# Binder design against a MarR-type helix-turn-helix domain

The surface covered by the binder was a patch of helices and loops on an HTH MarR-type domain-containing protein, mixing charged side chains, hydrophobic ones and exposed backbone. The binder was a 94-residue minibinder. All structures here were computed, and every effect on binding was a model's judgment of the interface, not a measurement.

Target sequence: MADAEAPLAAIRSLPSWLLGRAAARGRALVADALAAEGMKMWHHVVLSAVRDLAPVAQADLGRSVGLDPKDLVGVLNDLQSAGLVLREPDPRDRRKNAVSLTDEGARLLTRCEKAAREANDELLAPLSPPERDRFMALLIRVSGTEA

Starting binder: SLKKWKDMTPEEREAAIKRAKKMRQEIKDAKKEVELLKEEIAAAKRMLRKAGGDGKKRKAYKKKIKHLKNDLEFIKMSYKQAINFYKMFLEDIA

A model of the two together, with the target as the first chain:
């Protein structure tokens, strides 16, 4: 007698299916953690890039994060309205605007980084510390970020 | 900025082709993820309607739908980002 659920069970055993489930769980946990700080995921991406690159010309920031000018302007307007970034003439070329992080932006990023770490700790809670180290090594190899 | 195609060695051109192929695959994967998330949201909305007066089930499905919509918003932008990176790569080596 064939089990009517065998094809579904086989699909749910695939690594690709399991990775998709884990990724969805991780994104939900991080999104909830960031939302508790009033931060959307893509705004967090841009704000982090500002911290890493500042002072940075707006065009260079867009190239770094891969956003076209219209989408970037929208995110930067939101961040500036929240007091998290400043846009000022670039000291290297005053015809360009440079983006920099405010003190409040830096403090918010610190809180967001802590919240994201805690969300990922929750994701990995079923794993012991040695298992987490192994899991990370295997994820790096499988994700292709190694090469 | 990257070395131009005309100035690349055969090995560098092979690497550029491999990188371009990977970028095109990332675009395809992101587009598929958008489509799958839309289907998941639709399915979750149907389950919410089927929950009827079960307040606990309704709350759970509303939360799931909220998370799926947040994921969709993020992945739609990631899809645009993948396209933008590919365009920039081609422009940089042209």

In the starting model, the binder made nearly all its contacts through its second helix, which reached from the target's R27, A28 and D32, across M41 and W42, to the stretch from R63 to D71. Both chains had an aspartate numbered 71. Substitutions always refer to the binder, and each mutant was built on the best design so far.

## 1. H67M and K80T

The mutant carrying H67M and K80T scored about level with the starting design. Binder H67 had lain against the target's A28 and D32, hydrogen-bonding to the latter, whereas methionine rested on R25 and A28. Threonine at 80 gave up the lysine's salt bridge to target D71 and touched W42 instead.

The binder also shifted. Its K66 paired with target D32 and its N70 met A28 and A31, while its F74 lost W42 and its M77 lost L67. Gains and losses may have cancelled, and the starting design was retained.

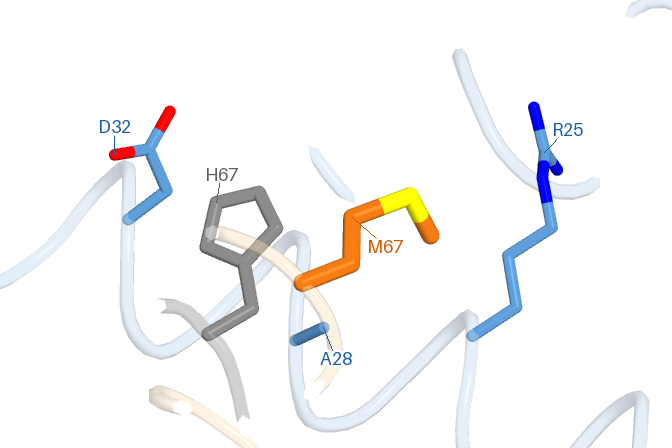
H67M beside target R25, A28 and D32, with the old side chain gray, the new one orange and target residues blue. Only one of the repeated predictions is pictured each time, with dashes for its possible hydrogen bonds; the text counts only contacts that most of the models share.

## 2. I75M and F85L

Together, I75M and F85L were expected to enhance affinity. Binder position 75 had no persistent target contact with either side chain. At 85, phenylalanine had spread over the target's S64, V65 and G66, while the smaller leucine met only G66.

New contacts appeared elsewhere: binder E73 formed a salt bridge with target K40, S78 hydrogen-bonded to W42, and Q81 reached L67. Leucine may have let the helix settle more closely, although neither substitution was tested alone. This mutant became the best design so far.

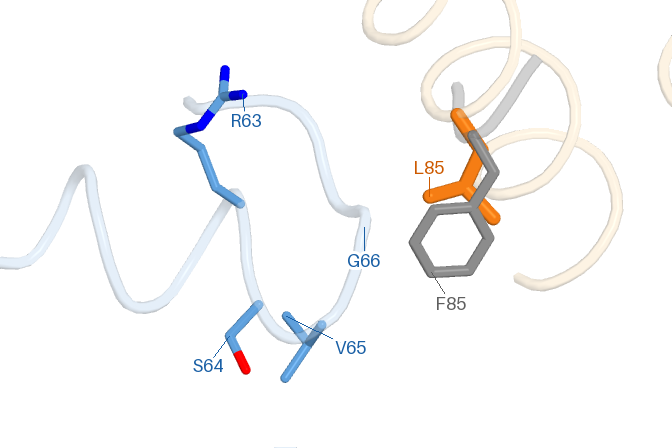
F85L beside target R63, S64, V65 and G66.

## 3. N70F and E73Y

Introducing N70F and E73Y was predicted to be highly damaging. Binder N70 had only grazed target A31, but E73 had supplied the salt bridge to K40, which a neutral tyrosine could not replace. The mutant could not be placed reliably on the target, so the role of each new ring remained unknown. Both substitutions were dropped.

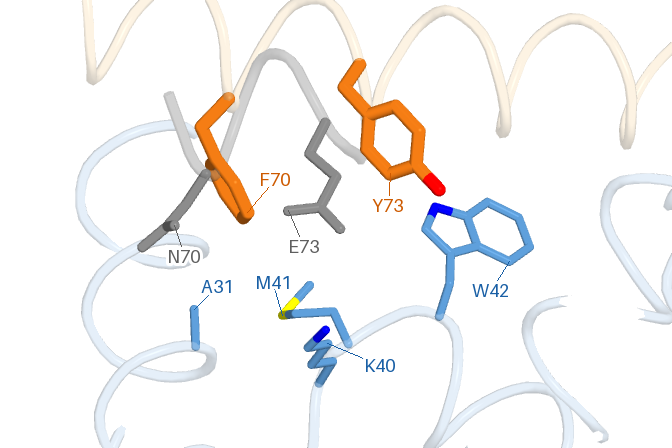
N70F and E73Y with target A31, K40, M41 and W42.

## 4. F74N and L85A

With F74N and L85A, the binder scored far below the best design so far. Asparagine at 74 kept the contact with target M41 and the backbone hydrogen bond to W42, but lost the phenylalanine's packing against W42. Alanine at 85 hardly reached target G66, although binder M88 now touched it.

The links from binder E73 to target K40 and from S78 to W42 also disappeared. Shrinking both hydrophobic side chains probably left the helix poorly supported, and the pair was discarded.

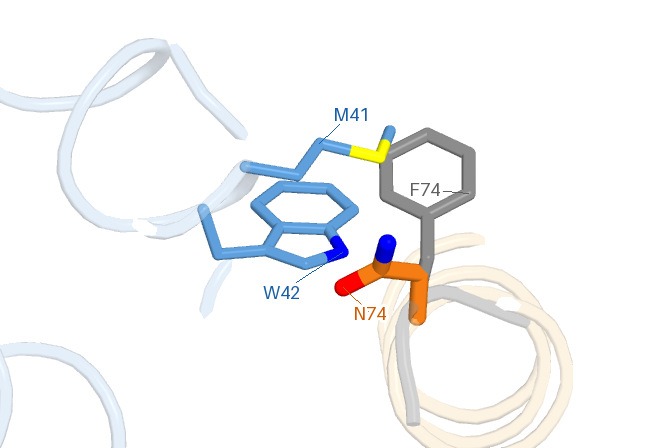
F74N next to target M41 and W42.

## 5. D71W and K80R

The combination of D71W and K80R was predicted to be advantageous. Binder D71 had formed a salt bridge with target R27. Tryptophan gave up that charge pairing but stayed against R27 and extended to M41, a plausible fit because a broad ring can cover both an arginine and a methionine side chain.

Arginine at 80 preserved the salt bridge to target D71 and added packing against it, while binder M77 gained target V75. The benefit could have come from either substitution or both. They were carried forward, with I75M and F85L, as the best design so far.

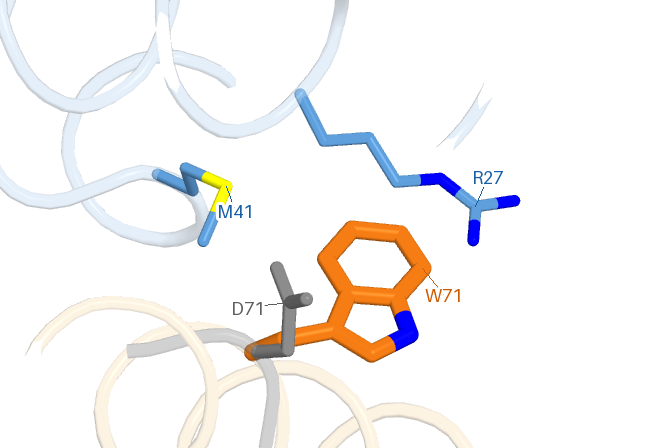
Binder D71W beside target R27 and M41.

## 6. N70E and F74L

N70E with F74L was expected to reduce affinity sharply. Binder N70 had brushed target M41, and glutamate found no lasting partner. Leucine at 74 behaved much as asparagine had, keeping M41 and the backbone hydrogen bond but no longer lying against target W42. Binder E73 and S78 again lost their bonds to K40 and W42.

The repeated pattern suggested that position 74 needed the size or flat face of a ring, beyond mere hydrophobicity, though both mutants carried a second change. Neither substitution was kept.

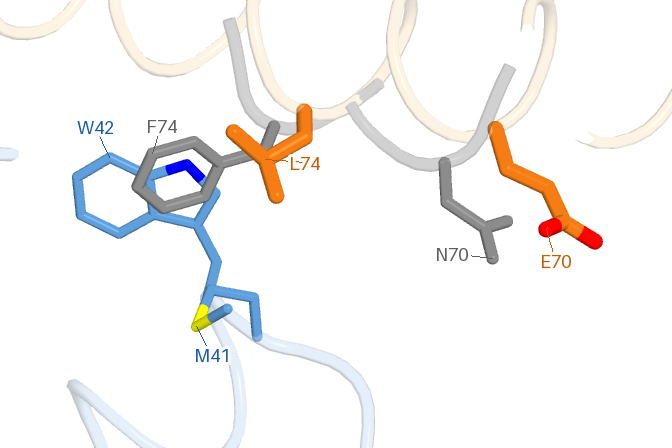
F74L and N70E with target M41 and W42.

## 7. Q81L and N84E

The mutant with Q81L and N84E scored far below the best design so far and was set aside. Binder Q81 had nestled among target W42, G66 and L67 while hydrogen-bonding to the backbone of V65. Binder N84 had bonded to the backbone of G66 and touched D68.

No dependable bound arrangement emerged for the mutant. Leucine cannot make a side-chain hydrogen bond, and glutamate would bring negative charge near target D68, so either could have upset the fit to this loop.

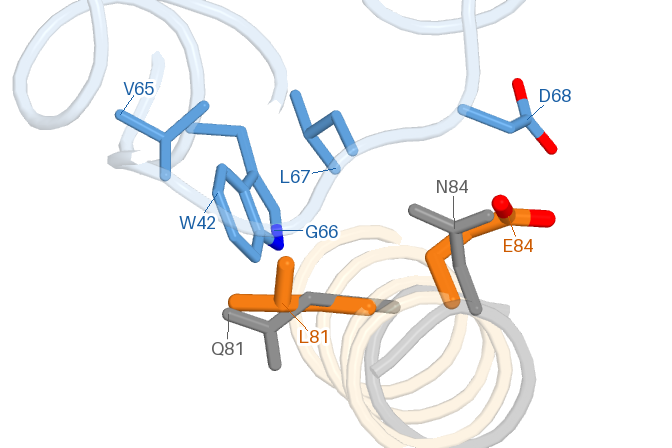
Q81L and N84E, with the mutant laid onto the earlier design's pose, near target W42, V65, G66, L67 and D68.

## 8. N70L and D92N

N70L and D92N were jointly predicted to be very harmful. Leucine at 70 made only glancing contact with target A31 and M41, little different from asparagine. At 92, replacing aspartate with its neutral amide removed the salt bridge to target R63 and left no stable contact. That lost charge pair was the likelier cause, though it was not isolated. The mutant was not kept.

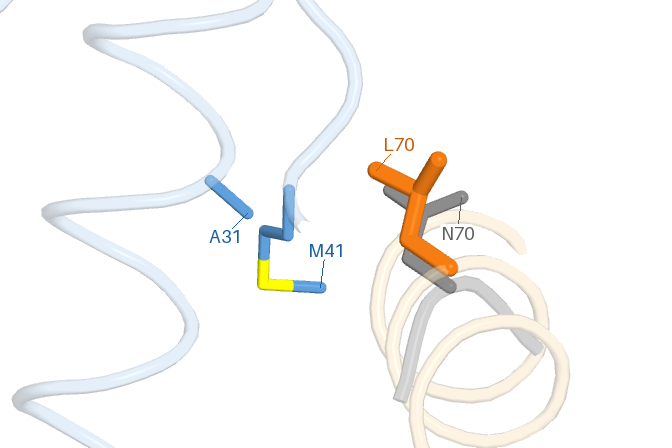
N70L near target A31 and M41.

## 9. R80H and Q81L

Pairing R80H with Q81L was expected to reduce affinity greatly, and the model gave no trustworthy placement. Histidine is shorter than arginine and mostly neutral, making it a poor replacement in the salt bridge to target D71. Leucine again removed the amide that had bonded to the backbone of target V65. Its presence in mutant 7 as well cast suspicion on Q81L, and both substitutions were dropped.

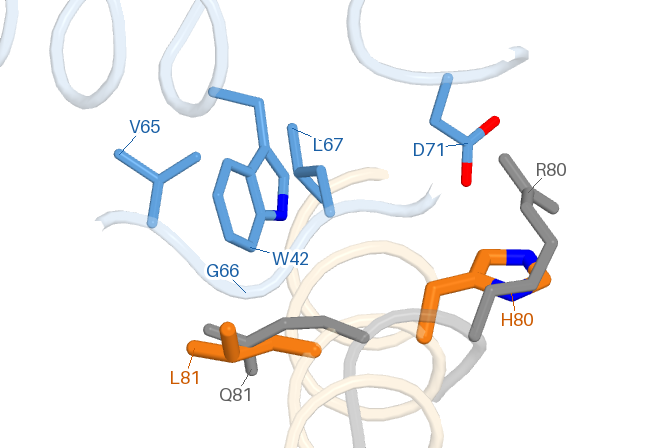
Q81L and R80H, with the mutant laid onto the earlier design's pose, near target W42, V65, G66, L67 and D71.

## 10. M77I and L85H

The substitutions M77I and L85H were predicted to be severely damaging. Binder M77 had reached target W42, L67, D71 and V75, but isoleucine retained only W42, perhaps because it is shorter and branches close to the backbone. The more polar histidine at 85 only skimmed target G66, where leucine had sat snugly. Packing thinned at both sites, and the mutant was discarded.

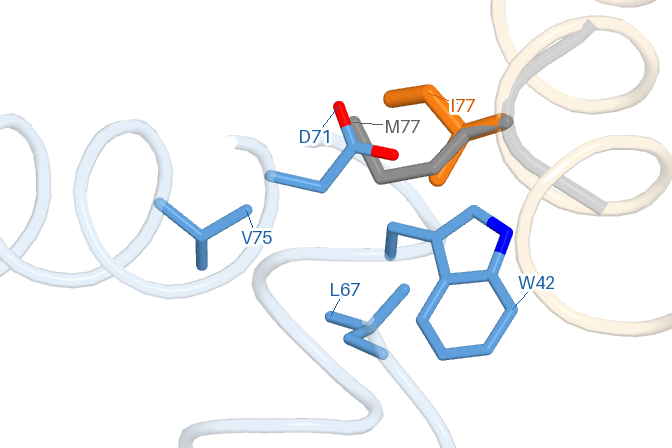
M77I among target W42, L67, D71 and V75.

## 11. K63L and Q81E

K63L with Q81E scored far below the best design so far. Binder K63 had made only marginal contact with target D32, whereas Q81 was closely engaged with the loop. Glutamate has nearly the shape of glutamine but cannot ordinarily donate a hydrogen bond, and its charge would be costly beside target W42 and L67. That was a plausible explanation, but the mutant's position on the target was too uncertain to check it. The pair was not adopted.

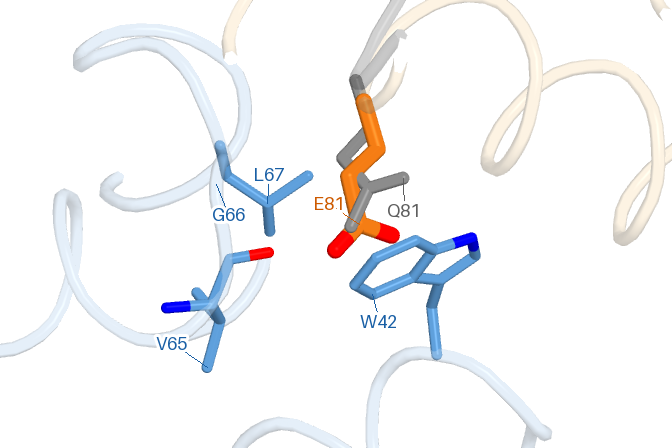
Q81E, with the mutant laid onto the earlier design's pose, near target W42, V65, G66 and L67.

## 12. K63H and N70W

K63H and N70W were predicted to be tolerated, with no clear gain. Histidine at 63 turned a marginal contact with target D32 into a hydrogen bond. Tryptophan at 70 went well beyond the asparagine, covering target A31, L34, K40 and M41 and bonding to the backbone of M39.

Binder E40 also paired with target R27, H67 reached A31, and W71 bonded to the backbone of R27. The contacts did not explain why this larger interface fared no better. The best design so far stayed unchanged.

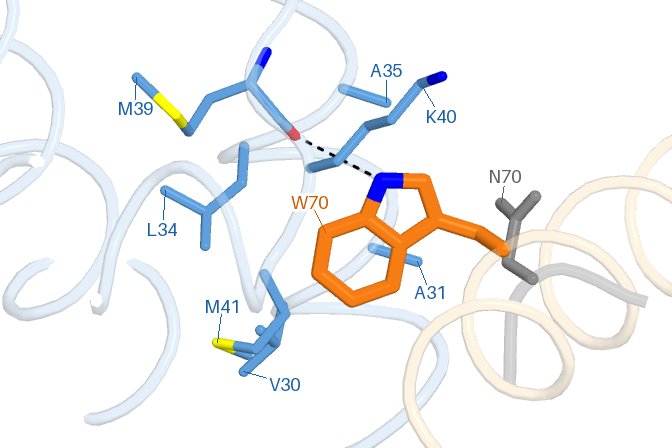
N70W with target V30, A31, L34, A35, M39, K40 and M41.

## 13. W71V and M77K

Combining W71V and M77K was predicted to be strongly harmful, and no reliable complex was obtained. Valine was probably too small to span target R27 and M41 as tryptophan had. Lysine had roughly methionine's length, but would put a charge among the hydrophobic W42, L67 and V75 of the target, even with D71 nearby. Neither substitution went forward.

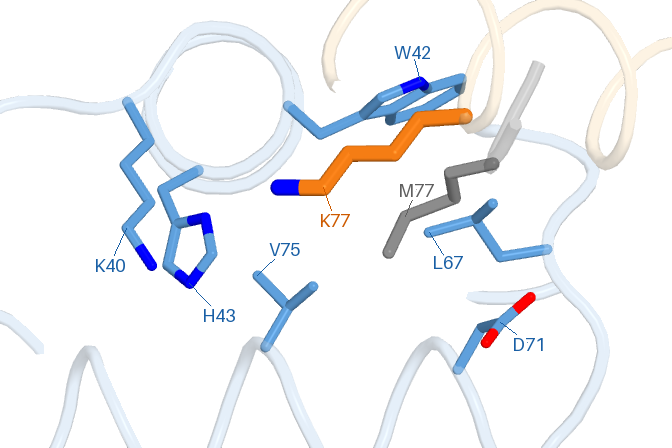
M77K, with the mutant laid onto the earlier design's pose, near target K40, W42, H43, L67, D71 and V75.

## 14. N70M and M77L

N70M with M77L was predicted to be harmless, scoring about level with the best design so far. Methionine at 70 rested against target A31 in place of the asparagine's faint contact with M41. Leucine at 77 lost target V75 but kept W42, L67 and D71. Its contrast with isoleucine suggested that shape mattered here alongside hydrophobicity, although the accompanying substitutions differed. With no gain, the mutant was not adopted.

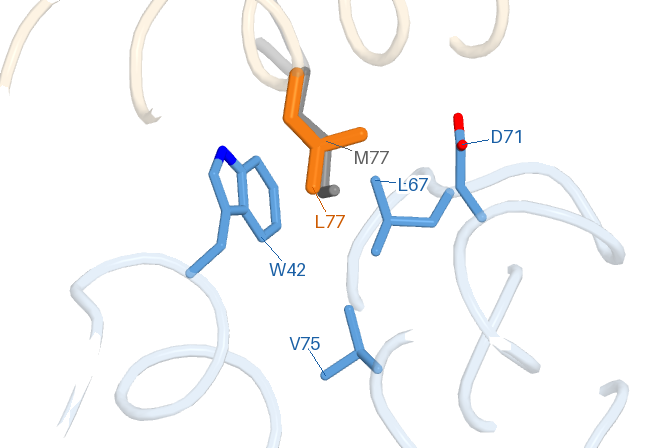
M77L among target W42, L67, D71 and V75.

## 15. K66R and M77S

The mutant bearing K66R and M77S was expected to reduce affinity substantially, and its binding position was unresolved. Binder K66 had no consistent target contact, and arginine preserved its charge. The small, polar serine at 77 seemed the likelier culprit, since it could hardly fill the space methionine had occupied between target W42, L67 and V75. The pair was dropped.

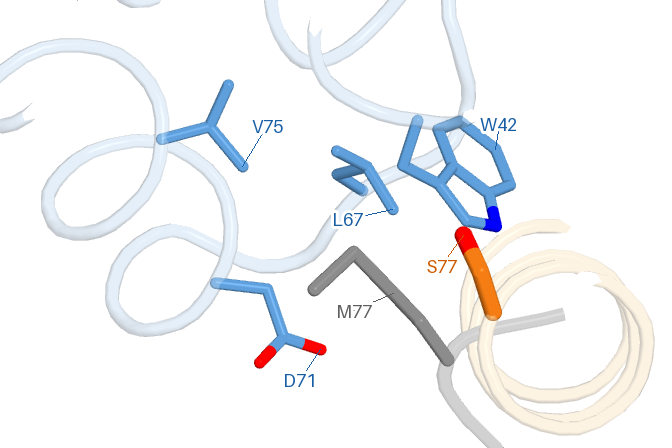
M77S, with the mutant laid onto the earlier design's pose, near target W42, L67, D71 and V75.

## The best design and what the target favored

The best design overall was mutant 5, carrying D71W, I75M, K80R and F85L. It scored far above the starting design, and its interface was predicted with confidence.

Final binder: SLKKWKDMTPEEREAAIKRAKKMRQEIKDAKKEVELLKEEIAAAKRMLRKAGGDGKKRKAYKKKIKHLKNWLEFMKMSYRQAINLYKMFLEDIA

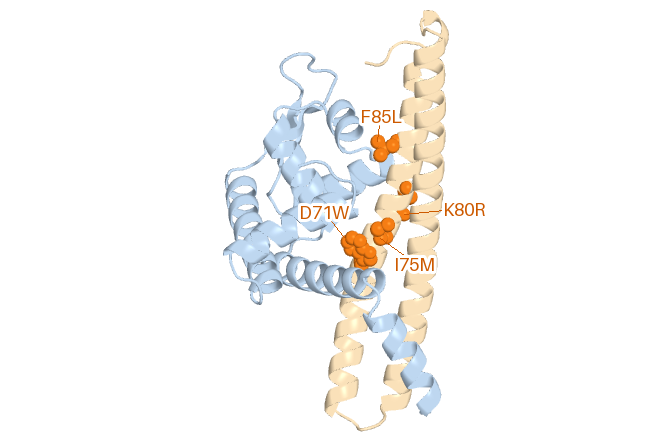
The whole final complex, with the target pale blue, the binder pale orange and side chains that differ from the start as orange spheres.

Because substitutions came in pairs, the preferences of single positions remained inferences. The predictions favored a hydrophobic centre on the binder's second helix: an aromatic F74 against target M41 and W42, methionine or leucine at 77 reaching W42 and L67, and a broad W71 across R27 and M41. Leucine at 85 suited the surface at target G66.

Around that centre, they favored hydrogen bonds from binder Q81 and N84 to the backbone of target V65 and G66, and from S78 to W42. They also favored complementary charges, with binder E73 facing target K40, R80 facing D71, and D92 facing R63. Binder H67 and M88 completed the interface at target D32 and R63, while extra bulk at 70 brought no predicted gain.

The predictions argued against losing the ring at 74, placing isoleucine or a polar or charged residue at 77, using alanine or histidine at 85, neutralizing E73 or D92, and replacing the amide of Q81.